SufE minibinder: edit-by-edit notes on an 80-residue design

An exposed tryptophan is the most distinctive feature of this site, on the cysteine desulfuration protein SufE from Hyphomicrobiales. SufE passes sulfur along during iron-sulfur cluster assembly. Nothing here was tested at the bench: structures and effects on binding alike are model predictions.

Target, SufE: MPGPNGDHDRTEAMSTIPEYLDALKARFPSGGDWGEKLAAVLAMEAELPMMPMEEKTPDTRFHGCQSQIWLVVGRDPETGRFVMKVDSDARIMRGLLAIAHGYYHDRMPEEIAAHPPILLRDAGLLDALAPSRANGFYRLLLHIHGLGSEMAARAKDQVA

Starting design: DDELQRRILDSMIEIYRLLKAMIRKNPSPVSERLLRAIRDFFREYANFSEREWRRNRRRAEREYRRYSRRLRRLLRRLRR

The predicted pose of the binder on its target:
């Protein structure tokens, strides 16, 4: 029996990272209008799950971006999937974080490891943003990819 | 303050879209300058933290009102 949101059961309907990336490219076509790209990123904020305020602490701060960003990562003990919570005090960054969340959250660490964060360079969605904002987001993506890759390496060692 | 930030940004997106549609039909240096000013507004204000918004909220509101009035004047001229 599917849960209350059964049409979105992650086991049955979950997109792969390449499928998610294809959907993003359709929303952010190369050479597209800068204002529409900005509006689309701002609208993505609605897709970012809420991060509890009590988890926004100095220990969960991600450093390397001008905006305040908090990141909590873990591994679902039953499924082995990478899980993440992320938030920011800047609306445009929350939109970008929703993209990062859709790209990496609830993925097997092996899938994450196989998909480095080419999203920032290839999608063109950040052309309307200041370079410091774009660089900070890319640094965050590199960090998340590294965490997922490390989890994949540990899981391989434990099975062997 | 979060509500004010969201409302101003959403309203500026609406102004941007209306102005873009107007320029497509009736391009002019005046309307194109306004479009560039709105882009500069977004580049600055969309990146603000909550603290930066609190510090600058009156300025952001005045700029929004100014751009809204300029757009309304442009639209009225086209009806003539």
């Amino acid at each position: 029996m599917p849960g209350p949101n059964g049409d979105h059961d992650r086991t049955e309907a979950m997109s792969t990272i390449p499928e998610y990336l294809d959907a993003l490219k359709a929303r952010f076509p190369s050479g597209g209008d800068w204002g529409e790209k900005l509006a689309a990123v701002l609208a993505m904020e609605a897709e970012l799950p809420m991060m509890p305020m009590e988890e926004k602490t100095p220990d969960t701060r991600f450093h390397g971006c001008q905006s305040q960003i908090w990141l909590v990562v873990g591994r679902d003990p039953e499924t082995g999937r990478f899980v993440m919570k992320v938030d920011s005090d800047a609306r445009i960054m929350r939109g970008l974080l929703a993209i990062a969340h859709g790209y990496y959250h609830d993925r097997m660490p092996e899938e994450i490891a196989a998909h480095p964060p080419i999203l920032l360079r290839d999608a063109g969605l950040l052309d309307a943003l200041a370079p410091s904002r774009a660089n900070g987001f890319y640094r965050l993506l590199l960090h998340i990819h590294g965490l997922g890759s490390e989890m994949a390496a540990r899981a391989k060692d434990q099975v062997a | 303050d979060d509500e004010l930030q969201r409302r101003i940004l959403d309203s500026m997106i609406e102004i941007y879209r209306l102005l873009k549609a107007m320029i497509r039909k009736n391009p002019s240096p005046v309307s194109e300058r306004l479009l560039r000013a709105i882009r500069d507004f977004f580049r600055e204000y969309a990146n603000f933290s909550e603290r930066e918004w609190r510090r600058n909220r009156r300025r952001a509101e005045r700029e929004y009102r100014r751009y809204s009035r300029r757009l309304r004047r442009l639209l009225r001229r086209l009806r003539r």

The tryptophan is target Trp34. Acidic Asp33 and Glu36 flank it, and a greasy strip of Leu38, Ala39 and Leu42 runs alongside. Further off lie Asp89 and three arginines: Arg91, Arg94 and Arg133. In the starting design, binder helix 1 set Tyr16, Arg17 and Lys20 by the acids and Ile13 on Ala39. Helix 2 laid Arg39 and Phe42 over Trp34, and its Asn47 met Arg133. Glu50, opening helix 3, paired with Asp89 backbone to backbone.

Trial 1. The way I see it, Lys20Glu + Ile38Phe + Ser49Thr is a large predicted loss for binding. The starting design stayed the running best. Lys20, on helix 1, had formed salt bridges with target Asp33 and Glu36, while Ile38 and Ser49 only grazed Trp34 and Asp89. The model could not place the edited binder reliably, so no new contacts can be read. A likely contributor is Glu20, which set a negative charge before two acids.

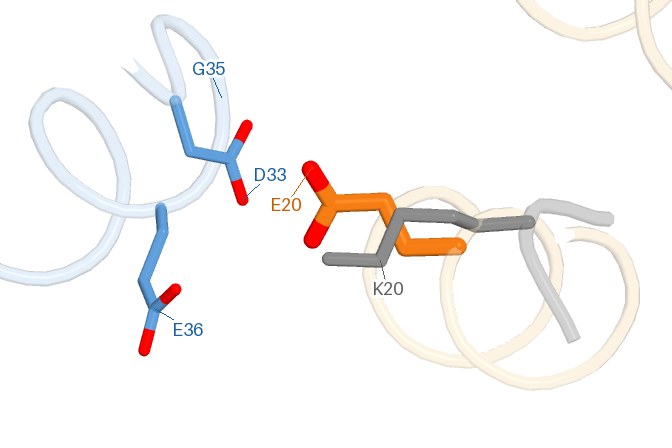
Close-up of Lys20Glu, with the old side chain in gray, the new one in orange and target residues Asp33, Gly35 and Glu36 in blue. Only one of the repeated predictions is pictured each time, with dashes for its possible hydrogen bonds; the description keeps to bonds found in a majority of the models.

Trial 2. Logged Tyr16Trp + Leu35Phe. Predicted affinity for the target: worsened. The running best was unchanged. Tyr16, on helix 1, had hydrogen-bonded to target Asp33 and lain against Asp33, Trp34 and Gly35; Leu35, on helix 2, made slight contact with Trp34. The edited pose was too uncertain to show what replaced them. Tryptophan is bulkier than tyrosine and lacks its hydroxyl, which may have cost the polar contact, though Leu35Phe could share the blame.

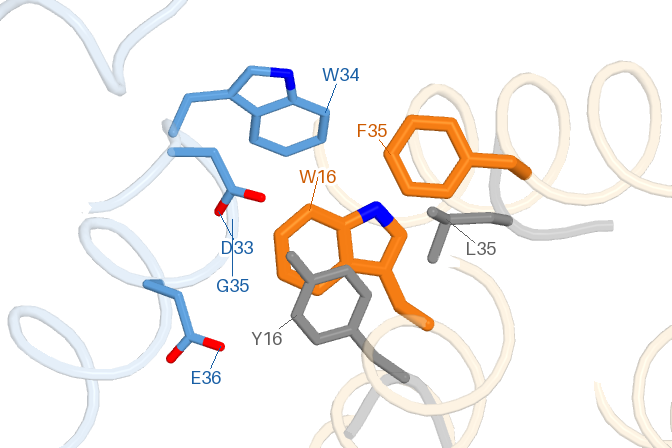
Close-up of Tyr16Trp and Leu35Phe near target residues Asp33, Trp34, Gly35 and Glu36.

Trial 3. Should Glu44Tyr + Asn47Asp + Phe48Ile be adopted, the target will be held about equally tightly, by prediction. The edits were not carried forward. Position 44 had no lasting contact before or after. At the end of helix 2, Asp47 kept the backbone hydrogen bond to target Arg133, added a salt bridge to it and touched Ile92. In the next loop, Ile48 brushed Ala90 and Arg91, where Phe48 had brushed Asp89, Ala90 and Arg133. The contacts don't show why the added salt bridge brought no net change.

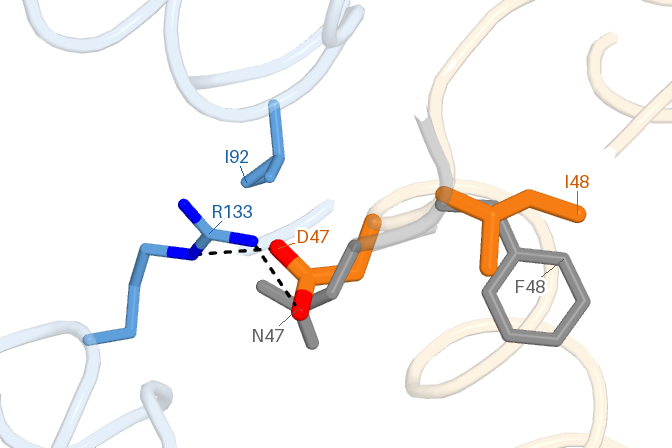
Close-up of Asn47Asp and Phe48Ile near target residues Ile92 and Arg133.

Trial 4. Owing to Lys20Arg + Glu50Asp, the complex strengthens, according to the model. This design became the running best. Lys20 had bridged target Asp33 and Glu36; Arg20 kept the salt bridge to Asp33 and also lay against it, but no longer paired with Glu36. Asp50 kept the backbone pairing with Asp89 that Glu50 had made. Arginine's larger charged group may suit Asp33 better, but the two edits were not separated.

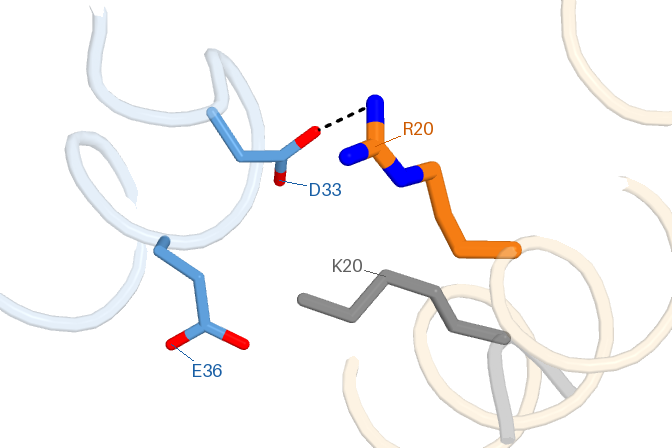
Close-up of Lys20Arg near target residues Asp33 and Glu36.

Trial 5. After Arg6Glu + Glu52Ala, the binder is predicted to bind more loosely. The running best stayed in place. Arg6, near the start of helix 1, had formed a salt bridge with target Glu45, despite sitting near the equally positive Arg91. Glu52, on helix 3, had only skimmed Arg133. No trustworthy pose came back. Glu6 would face Glu45 with a matching negative charge, a plausible part of the loss.

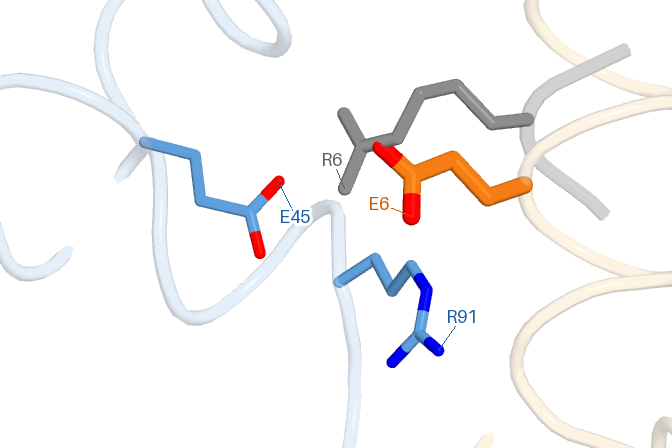
Close-up of Arg6Glu near target residues Glu45 and Arg91.

Trial 6. The way I see it, Arg17Pro + Arg39Ile is a large predicted loss for binding. It was not carried forward. Arg17, on helix 1, had held target Glu36 through a salt bridge, and Arg39, on helix 2, had lain over Trp34. The new arrangement could not be modelled with confidence. Proline disrupts helices and carries no charge for Glu36, so it probably hurt, but the share owed to Arg39Ile is unknown.

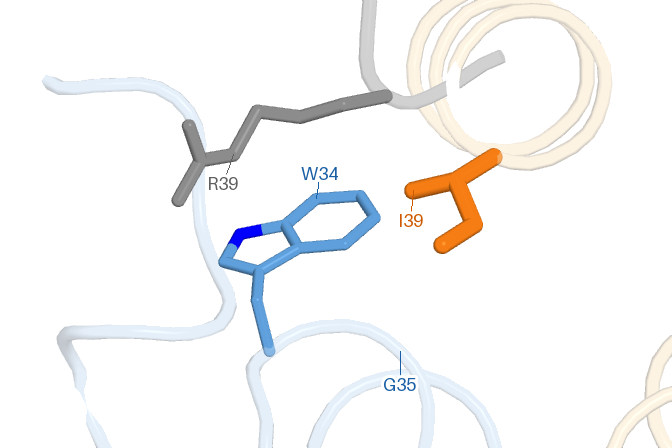
Close-up of Arg39Ile near target residues Trp34 and Gly35.

Trial 7. Logged Ile13Phe. Predicted affinity for the target: improved, by a large margin. This became the running best. Ile13, on helix 1, had rested on target Ala39 alone; Phe13 covered Leu38, Ala39 and Leu42. Elsewhere, Arg17 settled against Glu36, Arg39 formed a salt bridge with Asp33, and Arg43 reached Trp34, while Asn47 lost its side contacts with Ile92 and Arg133. As the only edit, Phe13 earns the credit, probably because its larger apolar ring fills more of the greasy strip.

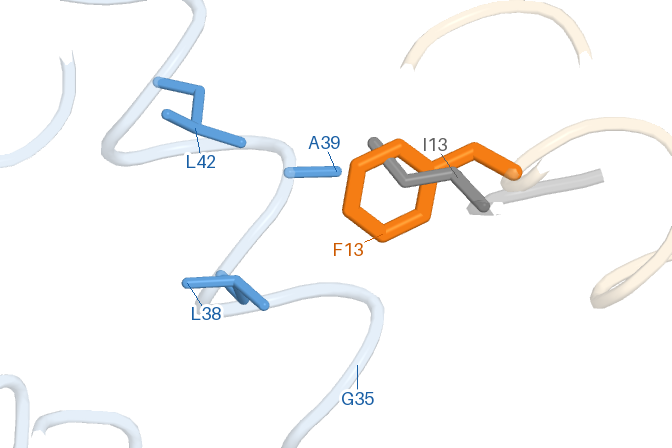
Close-up of Ile13Phe near target residues Gly35, Leu38, Ala39 and Leu42.

Trial 8. Should Phe42His be adopted, the target will be held far more weakly, the model predicts. The running best was kept. Phe42, on helix 2, had covered target Trp34 and Leu38. With His42 the model lost its grip on the pose, so its contacts are unknown. Histidine is also aromatic but more polar, which probably suits this greasy contact less well.

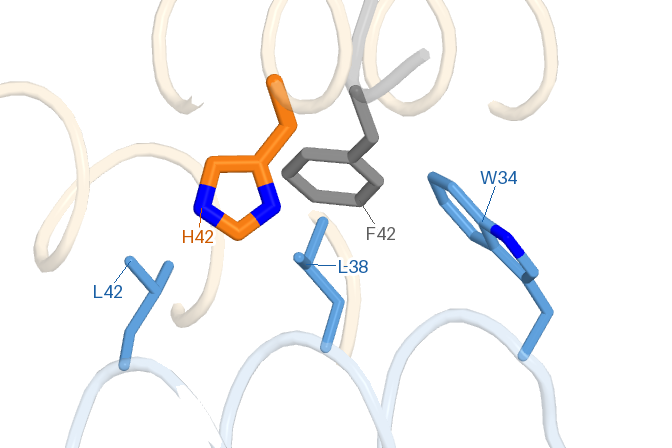
Close-up of Phe42His near target residues Trp34, Leu38 and Leu42.

Trial 9. Owing to Gln5Glu + Phe48Met + Ser49Asp, the complex weakens in the prediction. None of the three was kept. Glu5, on helix 1, gained a salt bridge with target Arg91, where Gln5 had merely leaned on it. Met48 still brushed Ala90 and Arg133. Asp49, in the loop, lay against Asp89 and Ala90. Binder Ala46 left Leu38 but gained a backbone hydrogen bond to Arg133, and Tyr45 reached target Leu42. Repulsion between Asp49 and Asp89 may have outweighed these gains, though no edit was tested alone.

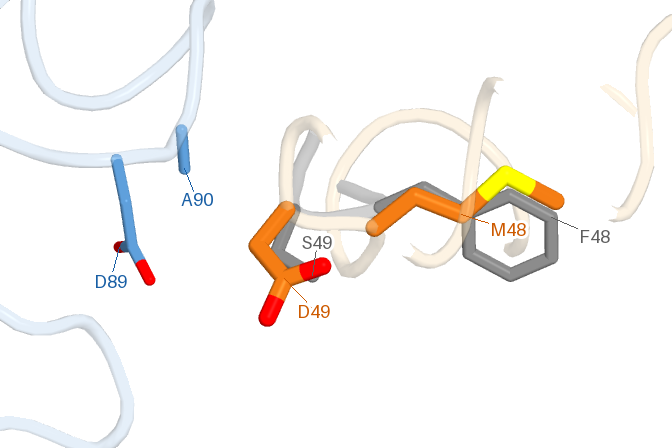
Close-up of Ser49Asp and Phe48Met near target residues Asp89 and Ala90.

Trial 10. After Gln5Trp + Arg24Ala + Phe42Leu, the binder is expected to bind about as before. The running best did not change. Trp5 rested on target Arg91, as Gln5 had, and position 24 touched nothing in either form. Leu42 stayed on Trp34 but gave up Leu38. Binder Asp10 gained a salt bridge with Arg91, while Arg39 lost its own with Asp33. Leucine is smaller than phenylalanine but still apolar, which may be why the swap was tolerated.

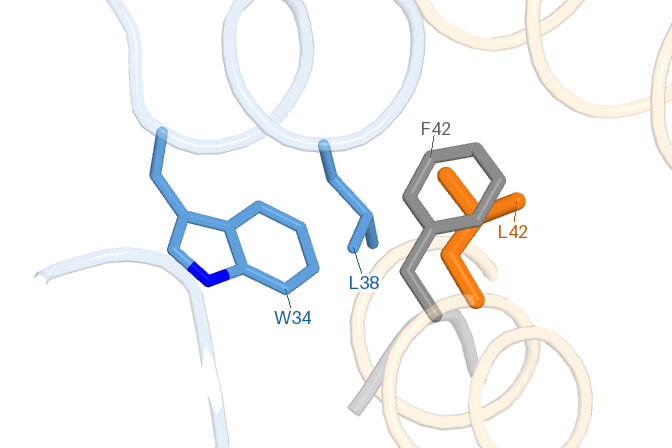
Close-up of Phe42Leu near target residues Trp34 and Leu38.

Trial 11. The way I see it, Arg43Glu + Asn47Asp is a predicted loss for binding. The running best stood. Arg43, on helix 2, had lain against target Trp34; Glu43 just touched it. Asp47 formed a salt bridge with Arg133 in place of Asn47's backbone hydrogen bond. Arg39 also lost its salt bridge with Asp33, though Tyr16 gained a hydrogen bond to the backbone of Gly35. A negative Glu43 probably fits poorly in this acidic neighborhood, but the pair was not separated.

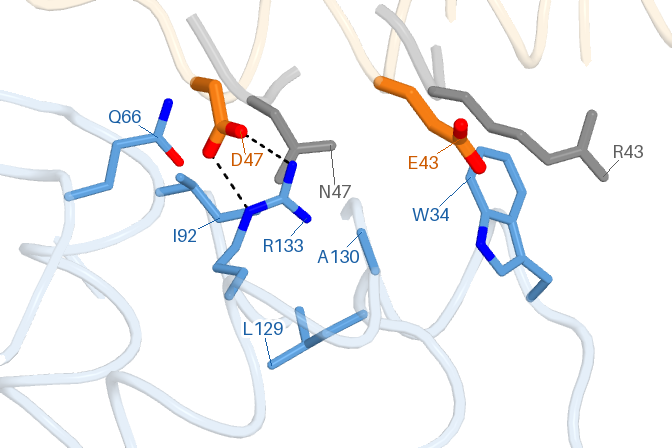
Close-up of Asn47Asp and Arg43Glu near target residues Trp34, Gln66, Ile92, Leu129, Ala130 and Arg133.

Trial 12. Logged Phe42Glu. Predicted affinity for the target: worsened, by a large margin. It was dropped. Phe42 had covered target Trp34 and Leu38 from helix 2, and no dependable pose emerged for Glu42. A charged side chain is a likely mismatch for that apolar contact, made worse by the acids nearby.

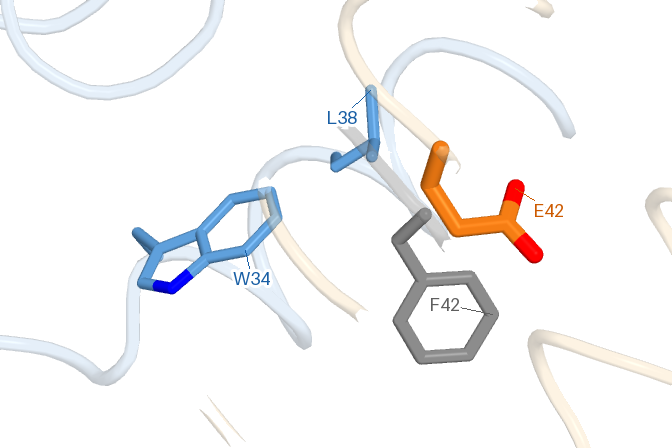
Close-up of Phe42Glu near target residues Trp34 and Leu38.

Trial 13. Should Ile8Leu + Glu32Arg + Arg79Gly be adopted, the target will be held about equally tightly, by prediction. The running best stayed. None of these positions, on helices 1, 2 and 3, held a lasting target contact before or after, which fits the flat result. Two small contacts appeared elsewhere: Asn47 against target Arg133 and Ser49 against Asp89.

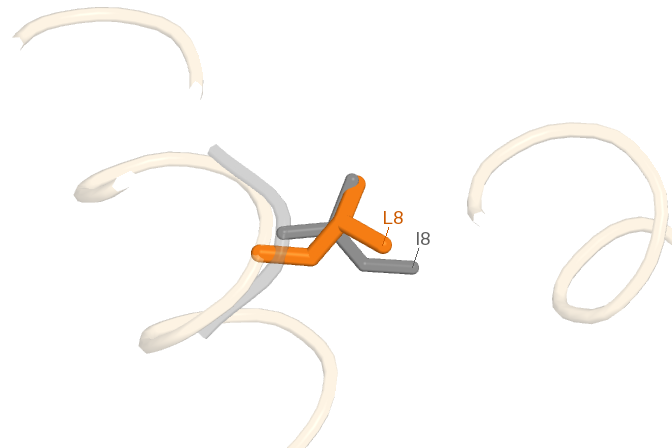
Close-up of Ile8Leu, with no target residue near enough to be drawn.

Trial 14. Owing to Phe48Asp, the complex weakens greatly in the model. It was not kept. Phe48 had lightly touched target Ala90, Arg91 and Arg133; Asp48 lightly touched Asp89, Ala90 and Arg91. Arg20 gained a salt bridge with Glu36, but Asp50 lost one with Arg94 and Ala46 left Leu38. Placing a negative charge beside Asp89 is one likely cost, yet the contacts don't fully account for so large a drop.

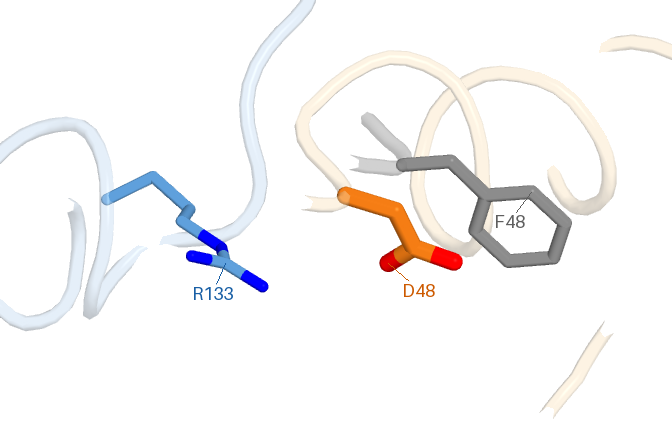
Close-up of Phe48Asp near target residue Arg133.

Trial 15. After Phe42Leu + Asn47Asp + Phe48Leu, the binder is predicted to bind tighter. This became the running best. Leu42 kept target Trp34 but not Leu38. Asp47 kept the backbone hydrogen bond to Arg133 and added a salt bridge. Leu48 lightly touched Ala90 and Arg91, and Ser49 settled against Asp89, while Arg39 lost its salt bridge with Asp33. The opposite charges of Asp47 and Arg133 may help, but the edits were not tested apart.

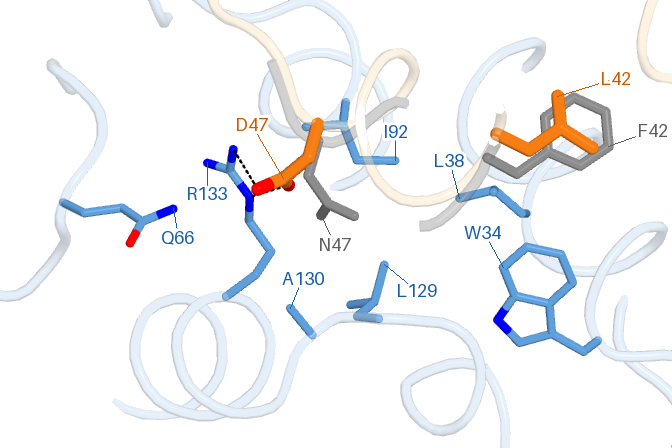
Close-up of Asn47Asp and Phe42Leu near target residues Trp34, Leu38, Gln66, Ile92, Leu129, Ala130 and Arg133.

Trial 16. The way I see it, Leu9Ile + Arg17Gln + Arg20Gln is a large predicted loss for binding. The running best was retained. On helix 1, Arg17 had held target Glu36 and Arg20 had held Asp33, each by a salt bridge and close contact; Leu9 had grazed Leu42 and Arg91. The edited pose could not be trusted. Glutamine is neutral, so losing both positive charges probably mattered most.

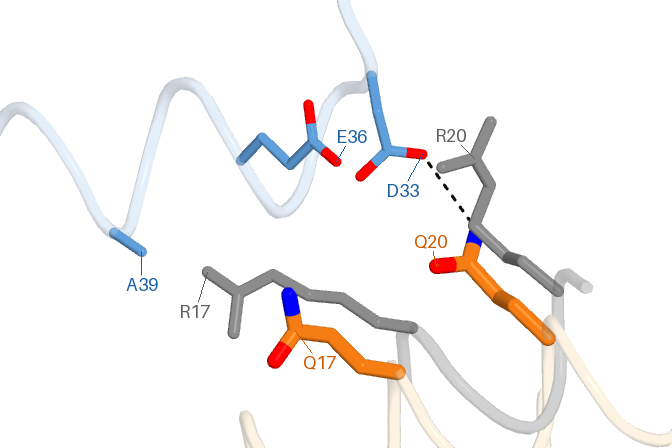
Close-up of Arg20Gln and Arg17Gln near target residues Asp33, Glu36 and Ala39.

Trial 17. Logged Gln5Trp. Predicted affinity for the target: maintained, near enough. It was not carried forward. Gln5 had only brushed target Arg91, whereas Trp5 lay against both Arg91 and Leu42. Ala46 also reached target Leu42, and Arg6 moved away from the like-charged Arg94. The contacts don't explain why this extra coverage yielded no predicted gain.

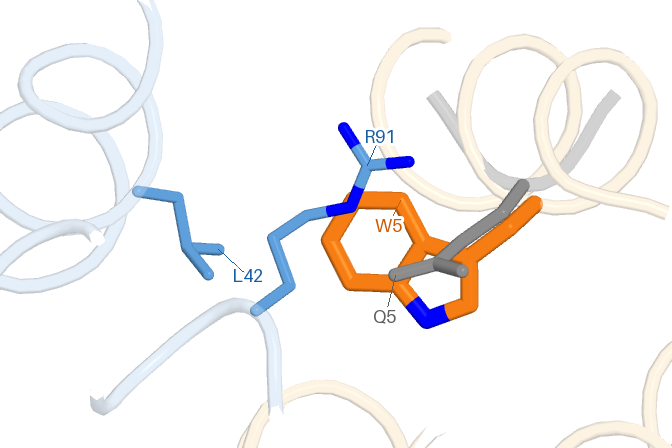
Close-up of Gln5Trp near target residues Leu42 and Arg91.

The overall best was the design from trial 15, predicted to bind far better than the start. It carries Ile13Phe, Lys20Arg, Phe42Leu, Asn47Asp, Phe48Leu and Glu50Asp.

Final design: DDELQRRILDSMFEIYRLLRAMIRKNPSPVSERLLRAIRDFLREYADLSDREWRRNRRRAEREYRRYSRRLRRLLRRLRR

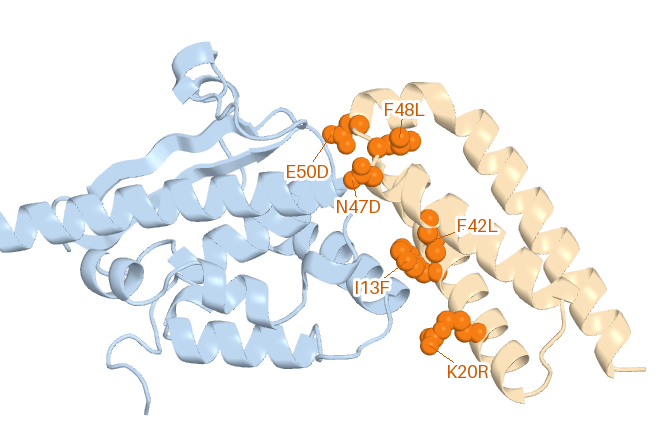
The whole final complex, with the target in pale blue, the binder in pale orange and the side chains that differ from the start as orange spheres.

What this target wants from a binder

The predictions favor a large apolar side chain at binder position 13, on the strip of Leu38, Ala39 and Leu42; Phe13 is the clearest gain, since it was tested alone. Position 42, over Trp34, should also stay apolar: histidine and glutamate, each tested alone, were predicted to be far worse, while leucine was accepted in two combinations.

Beside Asp33 and Glu36, positive side chains are favored at positions 17 and 20. Arginine at 20 came with a predicted gain, and glutamate or glutamine there with large predicted losses, though always alongside other edits. Tyr16, Arg39 and Arg43 are best kept, on weaker evidence, as each was changed only in combination.

Near Arg133, Asp47 adds a salt bridge, but its results varied with its partners. In the neighboring loop, an acid at position 48 should be avoided, and one at 49 looks risky beside Asp89; leucine at 48 was part of a predicted gain. Arg6 seems worth keeping opposite Glu45. Position 5 offers little: even a tryptophan there, tested alone, changed almost nothing in the model.